Engineer: The target is a DUF982 domain-containing protein from the Rhizobium/Agrobacterium group: MANTLFDKPLFVKTSRYVQELASLEDVFDFLDEWPIDKRGDTYEVLSKACRMAAQGIFPLPAIRENVRRFLLKERVLANIEEVPLFAGRTTDRNLGS

The starting binder is an antibody Fv: VH: QVQLQESGAELVRPGASVKLSCKASGYNSKNYYMNWVKQRPGQGLEWIGNIILSSGDTNYNQKFKDKATLTVDKSSNTAYIQLSSPTSEDSAVYYCTRSGERRSYWGQGTTLTVSA VL: DIQLTQSPALMSASPGEKVTMTCSASSSVDQLYWYQQKPRSSPKPWIYLTSFLLSGVPARFSGSGSGTSYSLTISSMEAEDAATYYCQQSSRSSITFGGGTKLELK

Predicted complex (target, then binder):
């Protein structure tokens, strides 16, 4: 598993939470959960490009940009400034468990 | 997180119709392909076909086109496989599975025994 | 209409030995997937996209290949690796499995 890490993550907003896409693996997980009825030509082109990137054929930075454009087109790209505020762990309650 | 629960083992006579089930649960469990896979004792895996749980659209392996009928009950998020005119060749474990590049889910398998 | 042929059908290995098994496709495939199956259990996804290990798969496993020729390698056999391994390819709406390689502990 050579380097599949993006230089900067992408963030996907869903109705329940924000999902971080930091790597090609994260992108595959995201695409695996993408609804079948929304899997049109842009989904198929992106999926093929991601598989080519896994084989070392397609550059990883180009994949990140293609994923970003897909998220924007599907209106699920999250504002990165909102996401880091909540990237902390959980907690809770201090501590105590 | 998707979970697939298959129906229990079945023993049927040759020719008696049989219908096996696979209930999908979890978030985003409907708008995906559910695949059926056959495995005879001591043998490999054979893909039978698939069905989209939300629409009922199907694809079949031609080998099984006249043997298997795939259906869904959308309200219970349950996929079914019906086997016509079962013979001893149909005795096998039947798996339901939802596959992706990284996220694949498998049922526990249903053993079907067709005996005289 | 792609056929996958796995070789050998049966093999054994002692603890610590390197294990290599192959999967040949009748025509070129995009990506190959591997499953591990133990008796009385459903197949478990093991390697996806030819060479990537699923979570929890030990690092001693690797996959490689392209076109029509693919392999799964275990760098050092362990007792728990005894299982049957299946290769798989998928097209847009269909799936093909290989016949399996049964790996036994010697």
């Amino acid at each position: 598993m050579a380097n599949t890490l993006f230089d900067k993550p992408l963030f996907v907003k869903t109705s329940r939470y924000v999902q971080e896409l930091a790597s090609l693996e994260d992108v595959f997980d995201f695409l695996d959960e993408w609804p079948i009825d929304k899997r049109g030509d842009t989904y198929e082109v992106l999926s093929k490009a991601c598989r080519m990137a896994a084989q070392g054929i397609f550059p990883l930075p180009a994949i990140r940009e293609n994923v970003r454009r897909f998220l924007l087109k599907e209106r699920v790209l999250a504002n990165i400034e909102e996401v880091p505020l909540f990237a902390g762990r959980t907690t809770d309650r201090n501590l105590g468990s | 997180q998707v979970q697939l629960q298959e129906s229990g083992a079945e023993l049927v006579r040759p020719g008696a119709s049989v219908k096996l089930s696979c209930k999908a649960s979890g978030y985003n469990s409907k708008n995906y392909y559910m695949n059926w896979v056959k495995q005879r004792p001591g043998q490999g895996l054979e893909w039978i076909g698939n069905i989209i749980l939300s629409s009922g659209d199907t694809n079949y392996n031609q080998k099984f086109k006249d043997k298997a009928t795939l259906t869904v009950d959308k309200s219970s998020n349950t996929a079914y496989i019906q086997l016509s005119s079962p013979t001893s060749e149909d005795s096998a474990v039947y798996y339901c599975t939802r596959s992706g590049e990284r996220r694949s889910y498998w049922g526990q398998g249903t053993t079907l025994t067709v005996s005289a | 209409d792609i056929q996958l042929t796995q070789s050998p059908a049966l093999m054994s290995a002692s603890p610590g030995e390197k294990v290599t098994m192959t999967c040949s496709a009748s025509s070129s495939v995009d990506q190959l997937y591997w499953y591990q199956q133990k008796p009385r259990s459903s197949p478990k996804p093991w390697i996806y996209l030819t060479s990537f290990l699923l979570s929890g798969v030990p690092a001693r496993f690797s996959g490689s290949g392209s076109g029509t020729s693919y392999s799964l390698t275990i760098s050092s056999m362990e007792a728990e690796d005894a299982a049957t391994y299946y290769c798989q390819q998928s097209s847009r709406s269909s799936i093909t499995f290989g016949g399996g390689t049964k790996l036994e502990l010697k």

Where do they meet?

Analyst: Mainly along an acidic target helix carrying F28, D29, D32 and E33, the following loop with P35 and I36, and another helix carrying R51 and A54. H: and L: mark the binder's heavy and light chains, each numbered sequentially, and target residues have no prefix. All structures and effects here come from computation, not experiment.

Engineer: What does the replacement L:Q31E in CDR-L1 do?

Analyst: The predicted effect is strongly negative. The glutamine only grazes R51 and Q55, and with glutamate the complex cannot be placed reliably. An acid near R51 might seem attractive, but extra negative charge may suit this largely acidic site poorly.

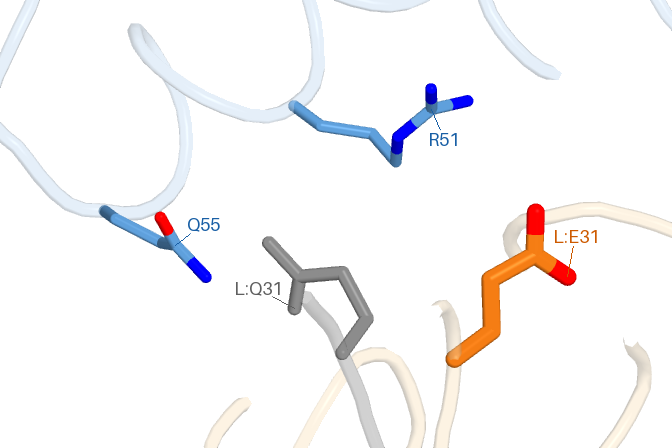
L:Q31E near R51 and Q55, with the old side chain gray, the new one orange and target residues blue. In every panel, a dashed line is a polar contact in that particular model; the text counts only contacts that most of the models share.

Engineer: And H:Y32F, in CDR-H1?

Analyst: It is predicted to be advantageous and becomes the running best. Tyrosine lies against E33 and hydrogen-bonds to its backbone, whereas phenylalanine just brushes I36. The hydroxyl appears dispensable, though these contacts don't explain the gain.

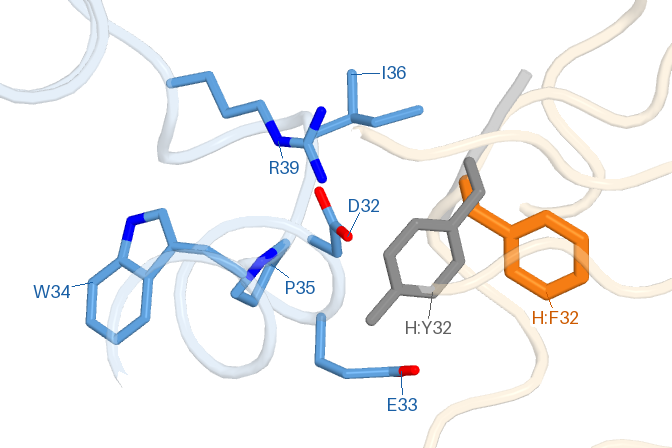
H:Y32F beside the target stretch from D32 to I36.

Engineer: What about L:Y48D, in the framework?

Analyst: That is predicted to be severely damaging. The tyrosine lightly touches E25 and F28, and aspartate leaves no dependable binding arrangement. Plausibly, a small acid cannot cover F28 and is repelled by E25.

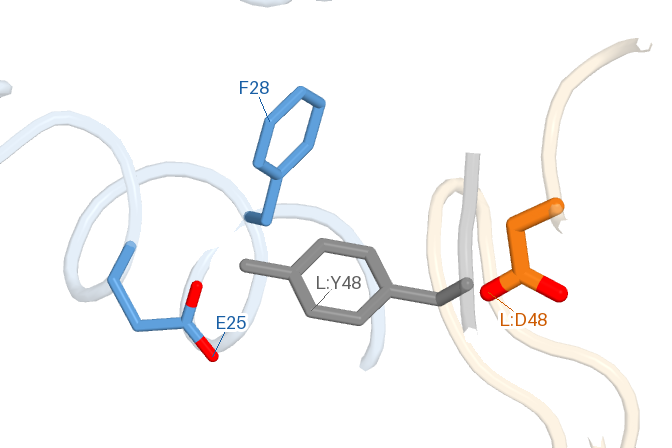
L:Y48D with E25 and F28.

Engineer: How does H:R103T fare in CDR-H3?

Analyst: Its predicted effect is negative. Arginine rests against D29 and D32, with a salt bridge to the first and a backbone hydrogen bond to the second. Threonine holds no lasting contact, and H:N31 and H:R102 lose bonds too, although L:Q31 gains packing on R51. The acidic helix seems to favor a long, positive side chain here.

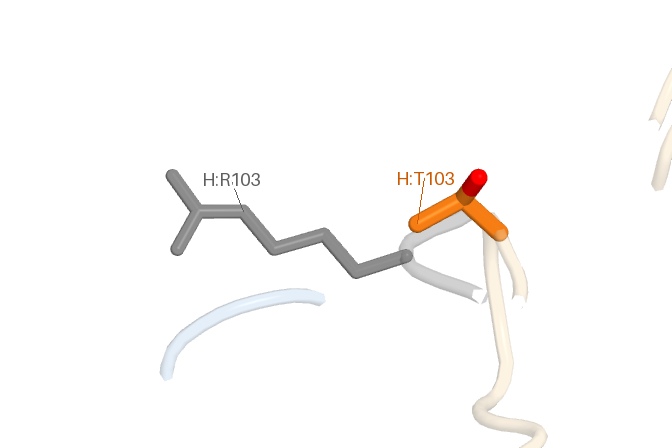
H:R103T, with the old binder overlaid on the new pose and no target residue close enough to draw.

Engineer: The next trial pairs H:N28Y in CDR-H1 with H:E101I in CDR-H3. What happens?

Analyst: The predicted effect is positive, and both are carried forward. H:Y28 gives up asparagine's hydrogen bond to the E33 backbone and skims R16 and Y17. H:I101 loses glutamate's salt bridge to R51, but keeps the backbone bond to D32 and extends its packing from F28 to L31, D32 and R51. That suggests a hydrophobic patch, though this trial cannot divide the credit.

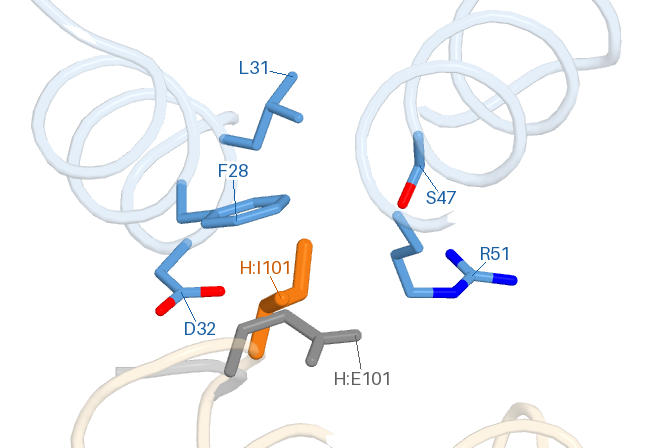
H:E101I among F28, L31, D32, S47 and R51.

Engineer: And H:S99I in CDR-H3 with L:F52N in CDR-L2?

Analyst: This pair is predicted to be advantageous, so it joins the running best. Neither residue at H:99 engages the target steadily. L:N52 touches A54 more lightly than phenylalanine does, while L:Y48 settles against F28. That packing may help, but neither replacement is tested alone.

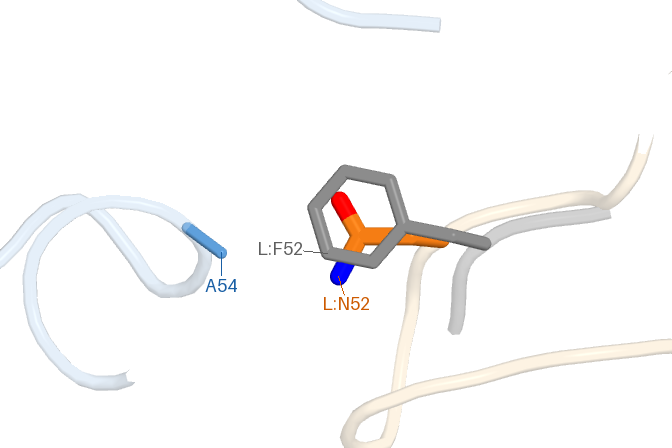
L:F52N next to A54.

Engineer: What does L:Y48L do?

Analyst: The predicted effect is strongly negative. Tyrosine's packing against F28 disappears, and leucine finds no stable partner. Hydrophobicity alone seems insufficient, so tyrosine's reach and shape probably matter.

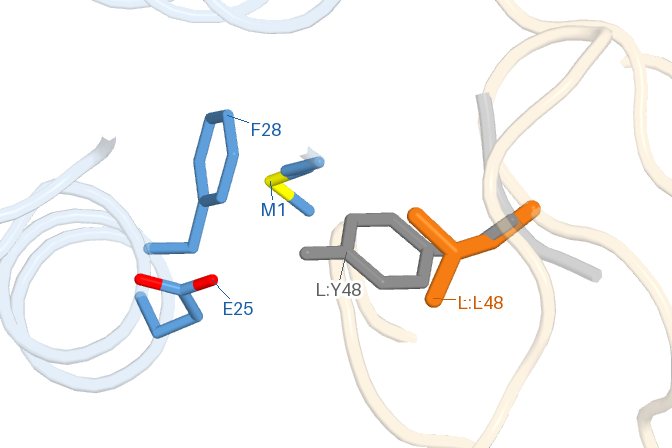
L:Y48L with M1, E25 and F28.

Engineer: Suppose H:I101E restores the original glutamate?

Analyst: The reversal is predicted to be highly damaging. The R51 salt bridge returns, but this residue's packing shrinks to F28 alone, and L:Q31 and L:Y48 lose their hold on R51 and F28. This trial isolates the position: nonpolar packing appears worth more than the ion pair, perhaps also because glutamate sits close to D32.

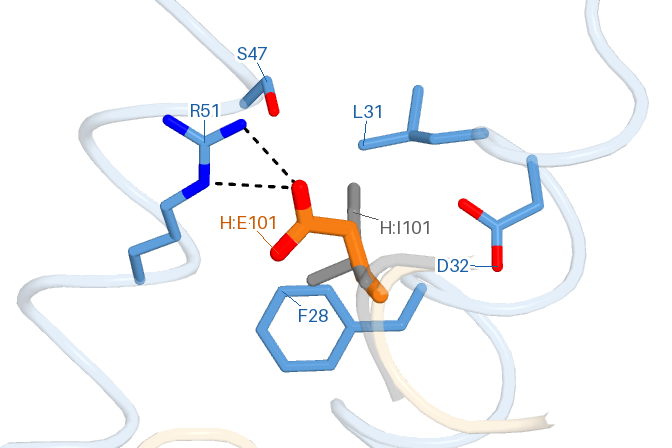
H:I101E with F28, L31, D32 and R51.

Engineer: How about H:G100T in CDR-H3 with L:L53Y in CDR-L2?

Analyst: Together their predicted effect is negative. Threonine packs against D32 and hydrogen-bonds to it, where glycine hardly touches, and L:53 has no persistent contact either way. Meanwhile H:I101 loses L31 and R51, and L:Y48 loses F28. The new bond may cost better packing nearby, but either replacement could be responsible.

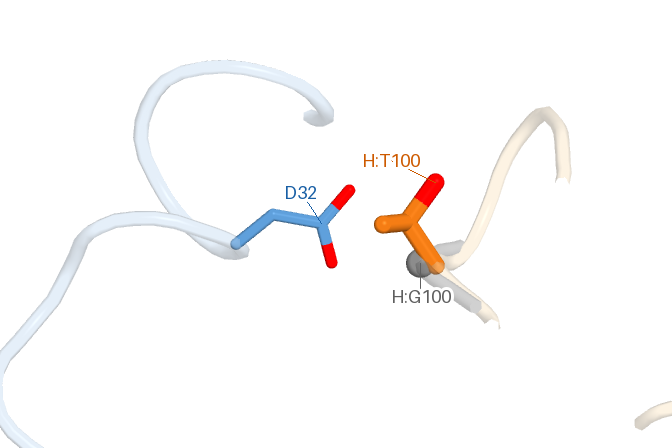
H:G100T beside D32.

Engineer: What comes of H:N31I in CDR-H1?

Analyst: It is predicted to be very damaging. Asparagine lies against P35, while isoleucine makes no consistent contact. This loop offers exposed backbone groups, which probably suit a small polar amide better than a branched hydrocarbon.

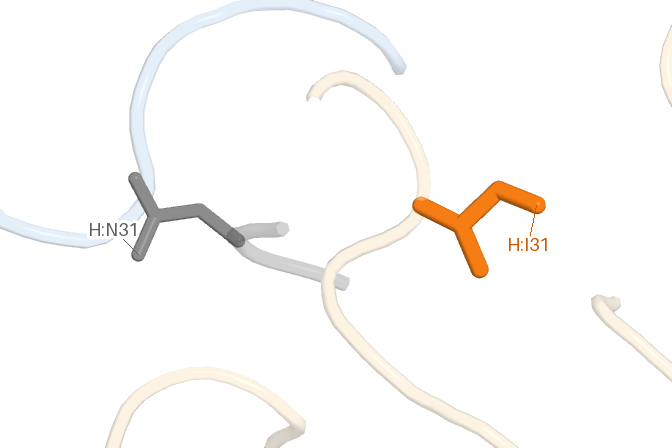
H:N31I, with the old binder superimposed on the new pose and no target residue near enough to show.

Engineer: And H:S29G, in the same loop?

Analyst: It is predicted to be tolerated, with essentially no change, so the running best keeps serine. Only a faint touch on E33 is lost, which suggests the side chain contributes little in this pose.

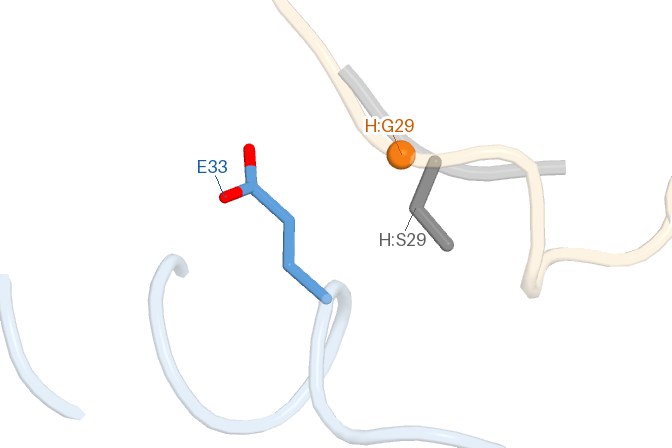
H:S29G near E33.

Engineer: What if H:R102N in CDR-H3 comes with L:Y48F?

Analyst: The predicted effect is sharply negative. Asparagine keeps arginine's contact with F28 but loses E25 and the D29 salt bridge. L:F48 fails to stay against F28 despite retaining the ring. The tyrosine hydroxyl may matter, though the two losses cannot be separated here.

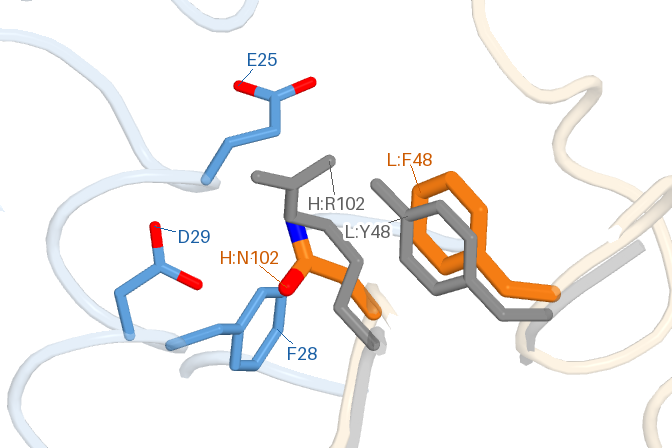
H:R102N and L:Y48F with E25, F28 and D29.

Engineer: And H:I101Y with L:Y48M?

Analyst: That combination is predicted to be severely damaging. H:Y101 retains isoleucine's contacts and adds packing and a hydrogen bond with S47, but L:M48 loses F28. Given the other L:48 trials, methionine is the likelier culprit, although tyrosine at H:101 remains untested alone.

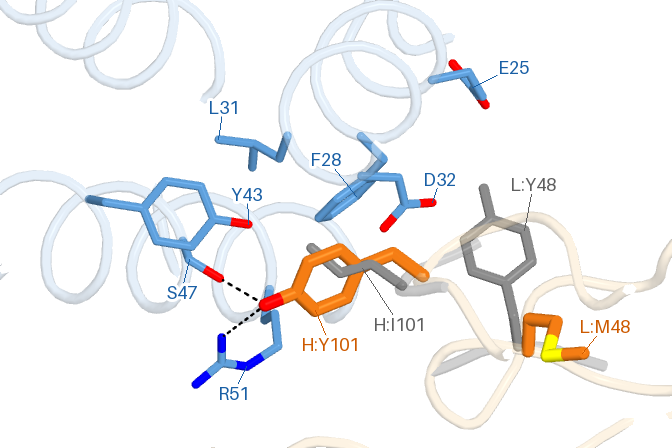
H:I101Y and L:Y48M with target residues including F28, L31, D32, S47 and R51.

Engineer: What does H:R102S do by itself?

Analyst: Its predicted effect is positive, making it the running best. Serine keeps F28 while giving up E25 and the D29 salt bridge, and the pose shifts. H:Y28 now packs against Q19, and both it and H:S29 form backbone hydrogen bonds to E33. H:I101 loses L31 and its packing on D32, and L:D30 loses a salt bridge to R51. A smaller residue may let CDR-H1 seat better. Since this arginine is dispensable, suspicion in the H:R102N trial also moves toward L:Y48F.

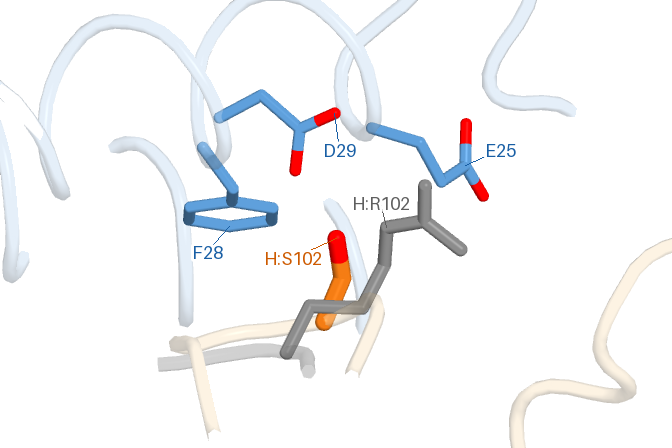
H:R102S with E25, F28 and D29.

Engineer: And H:Y27F in CDR-H1?

Analyst: The predicted effect is neutral, and it is not kept. Tyrosine grazes E33, R93 and N94, while phenylalanine packs against E33. H:R98 trades its E33 salt bridge for bridges to D29 and D32, apparently an even exchange.

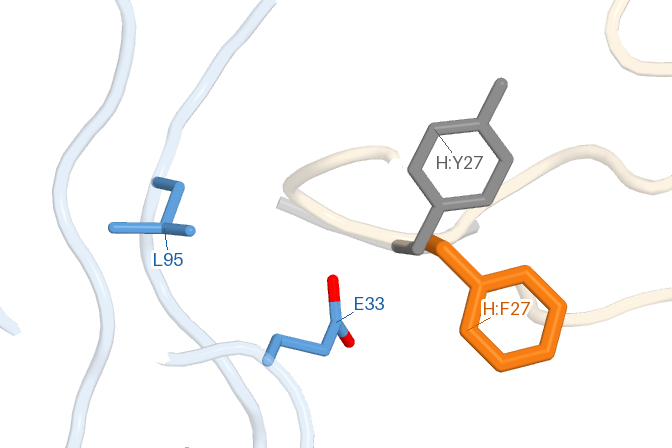
H:Y27F with E33 and L95.

Engineer: Which design is best overall?

Analyst: The one carrying H:N28Y, H:Y32F, H:S99I, H:E101I, H:R102S and L:F52N. It is predicted to be far better than the start, with a confidently modelled interface: VH: QVQLQESGAELVRPGASVKLSCKASGYYSKNFYMNWVKQRPGQGLEWIGNIILSSGDTNYNQKFKDKATLTVDKSSNTAYIQLSSPTSEDSAVYYCTRIGISRSYWGQGTTLTVSA VL: DIQLTQSPALMSASPGEKVTMTCSASSSVDQLYWYQQKPRSSPKPWIYLTSNLLSGVPARFSGSGSGTSYSLTISSMEAEDAATYYCQQSSRSSITFGGGTKLELK

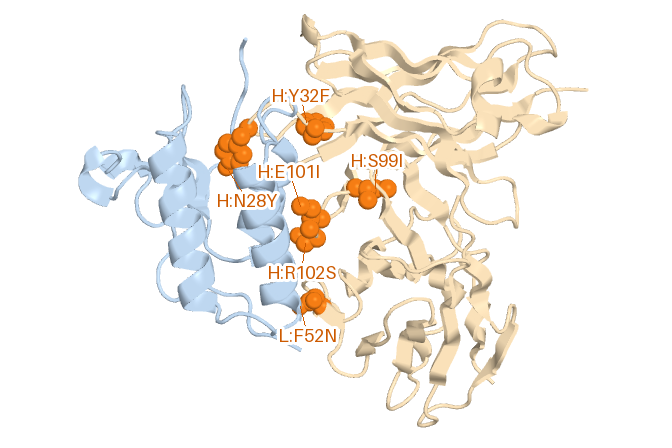
The final complex, with the target pale blue, the binder pale orange and side chains that differ from the start as orange spheres.

Engineer: So what does this target want from a binder?

Analyst: The predictions favor nonpolar packing around F28 and R51, bordered by polar contacts to the acidic helix. Isoleucine suits H:101, working alongside L:L49. Tyrosine suits L:48, where it covers F28 and, in the final model, hydrogen-bonds to E25. Arginine is favored at H:103, bridging to D26 and D29, while H:R98 pairs with E33. At H:102, small serine does better than arginine.

In CDR-H1, the predictions favor asparagine at H:31 against P35 and phenylalanine at H:32, with H:Y28 and H:S29 bonding to E33 through their backbones. H:Y33 and H:I52 cover I36.

They argue against glutamate at L:31 or H:101 despite nearby R51, isoleucine at H:31, threonine at H:103, and replacing L:Y48. An added salt bridge or hydrogen bond is not enough when the surrounding packing is lost.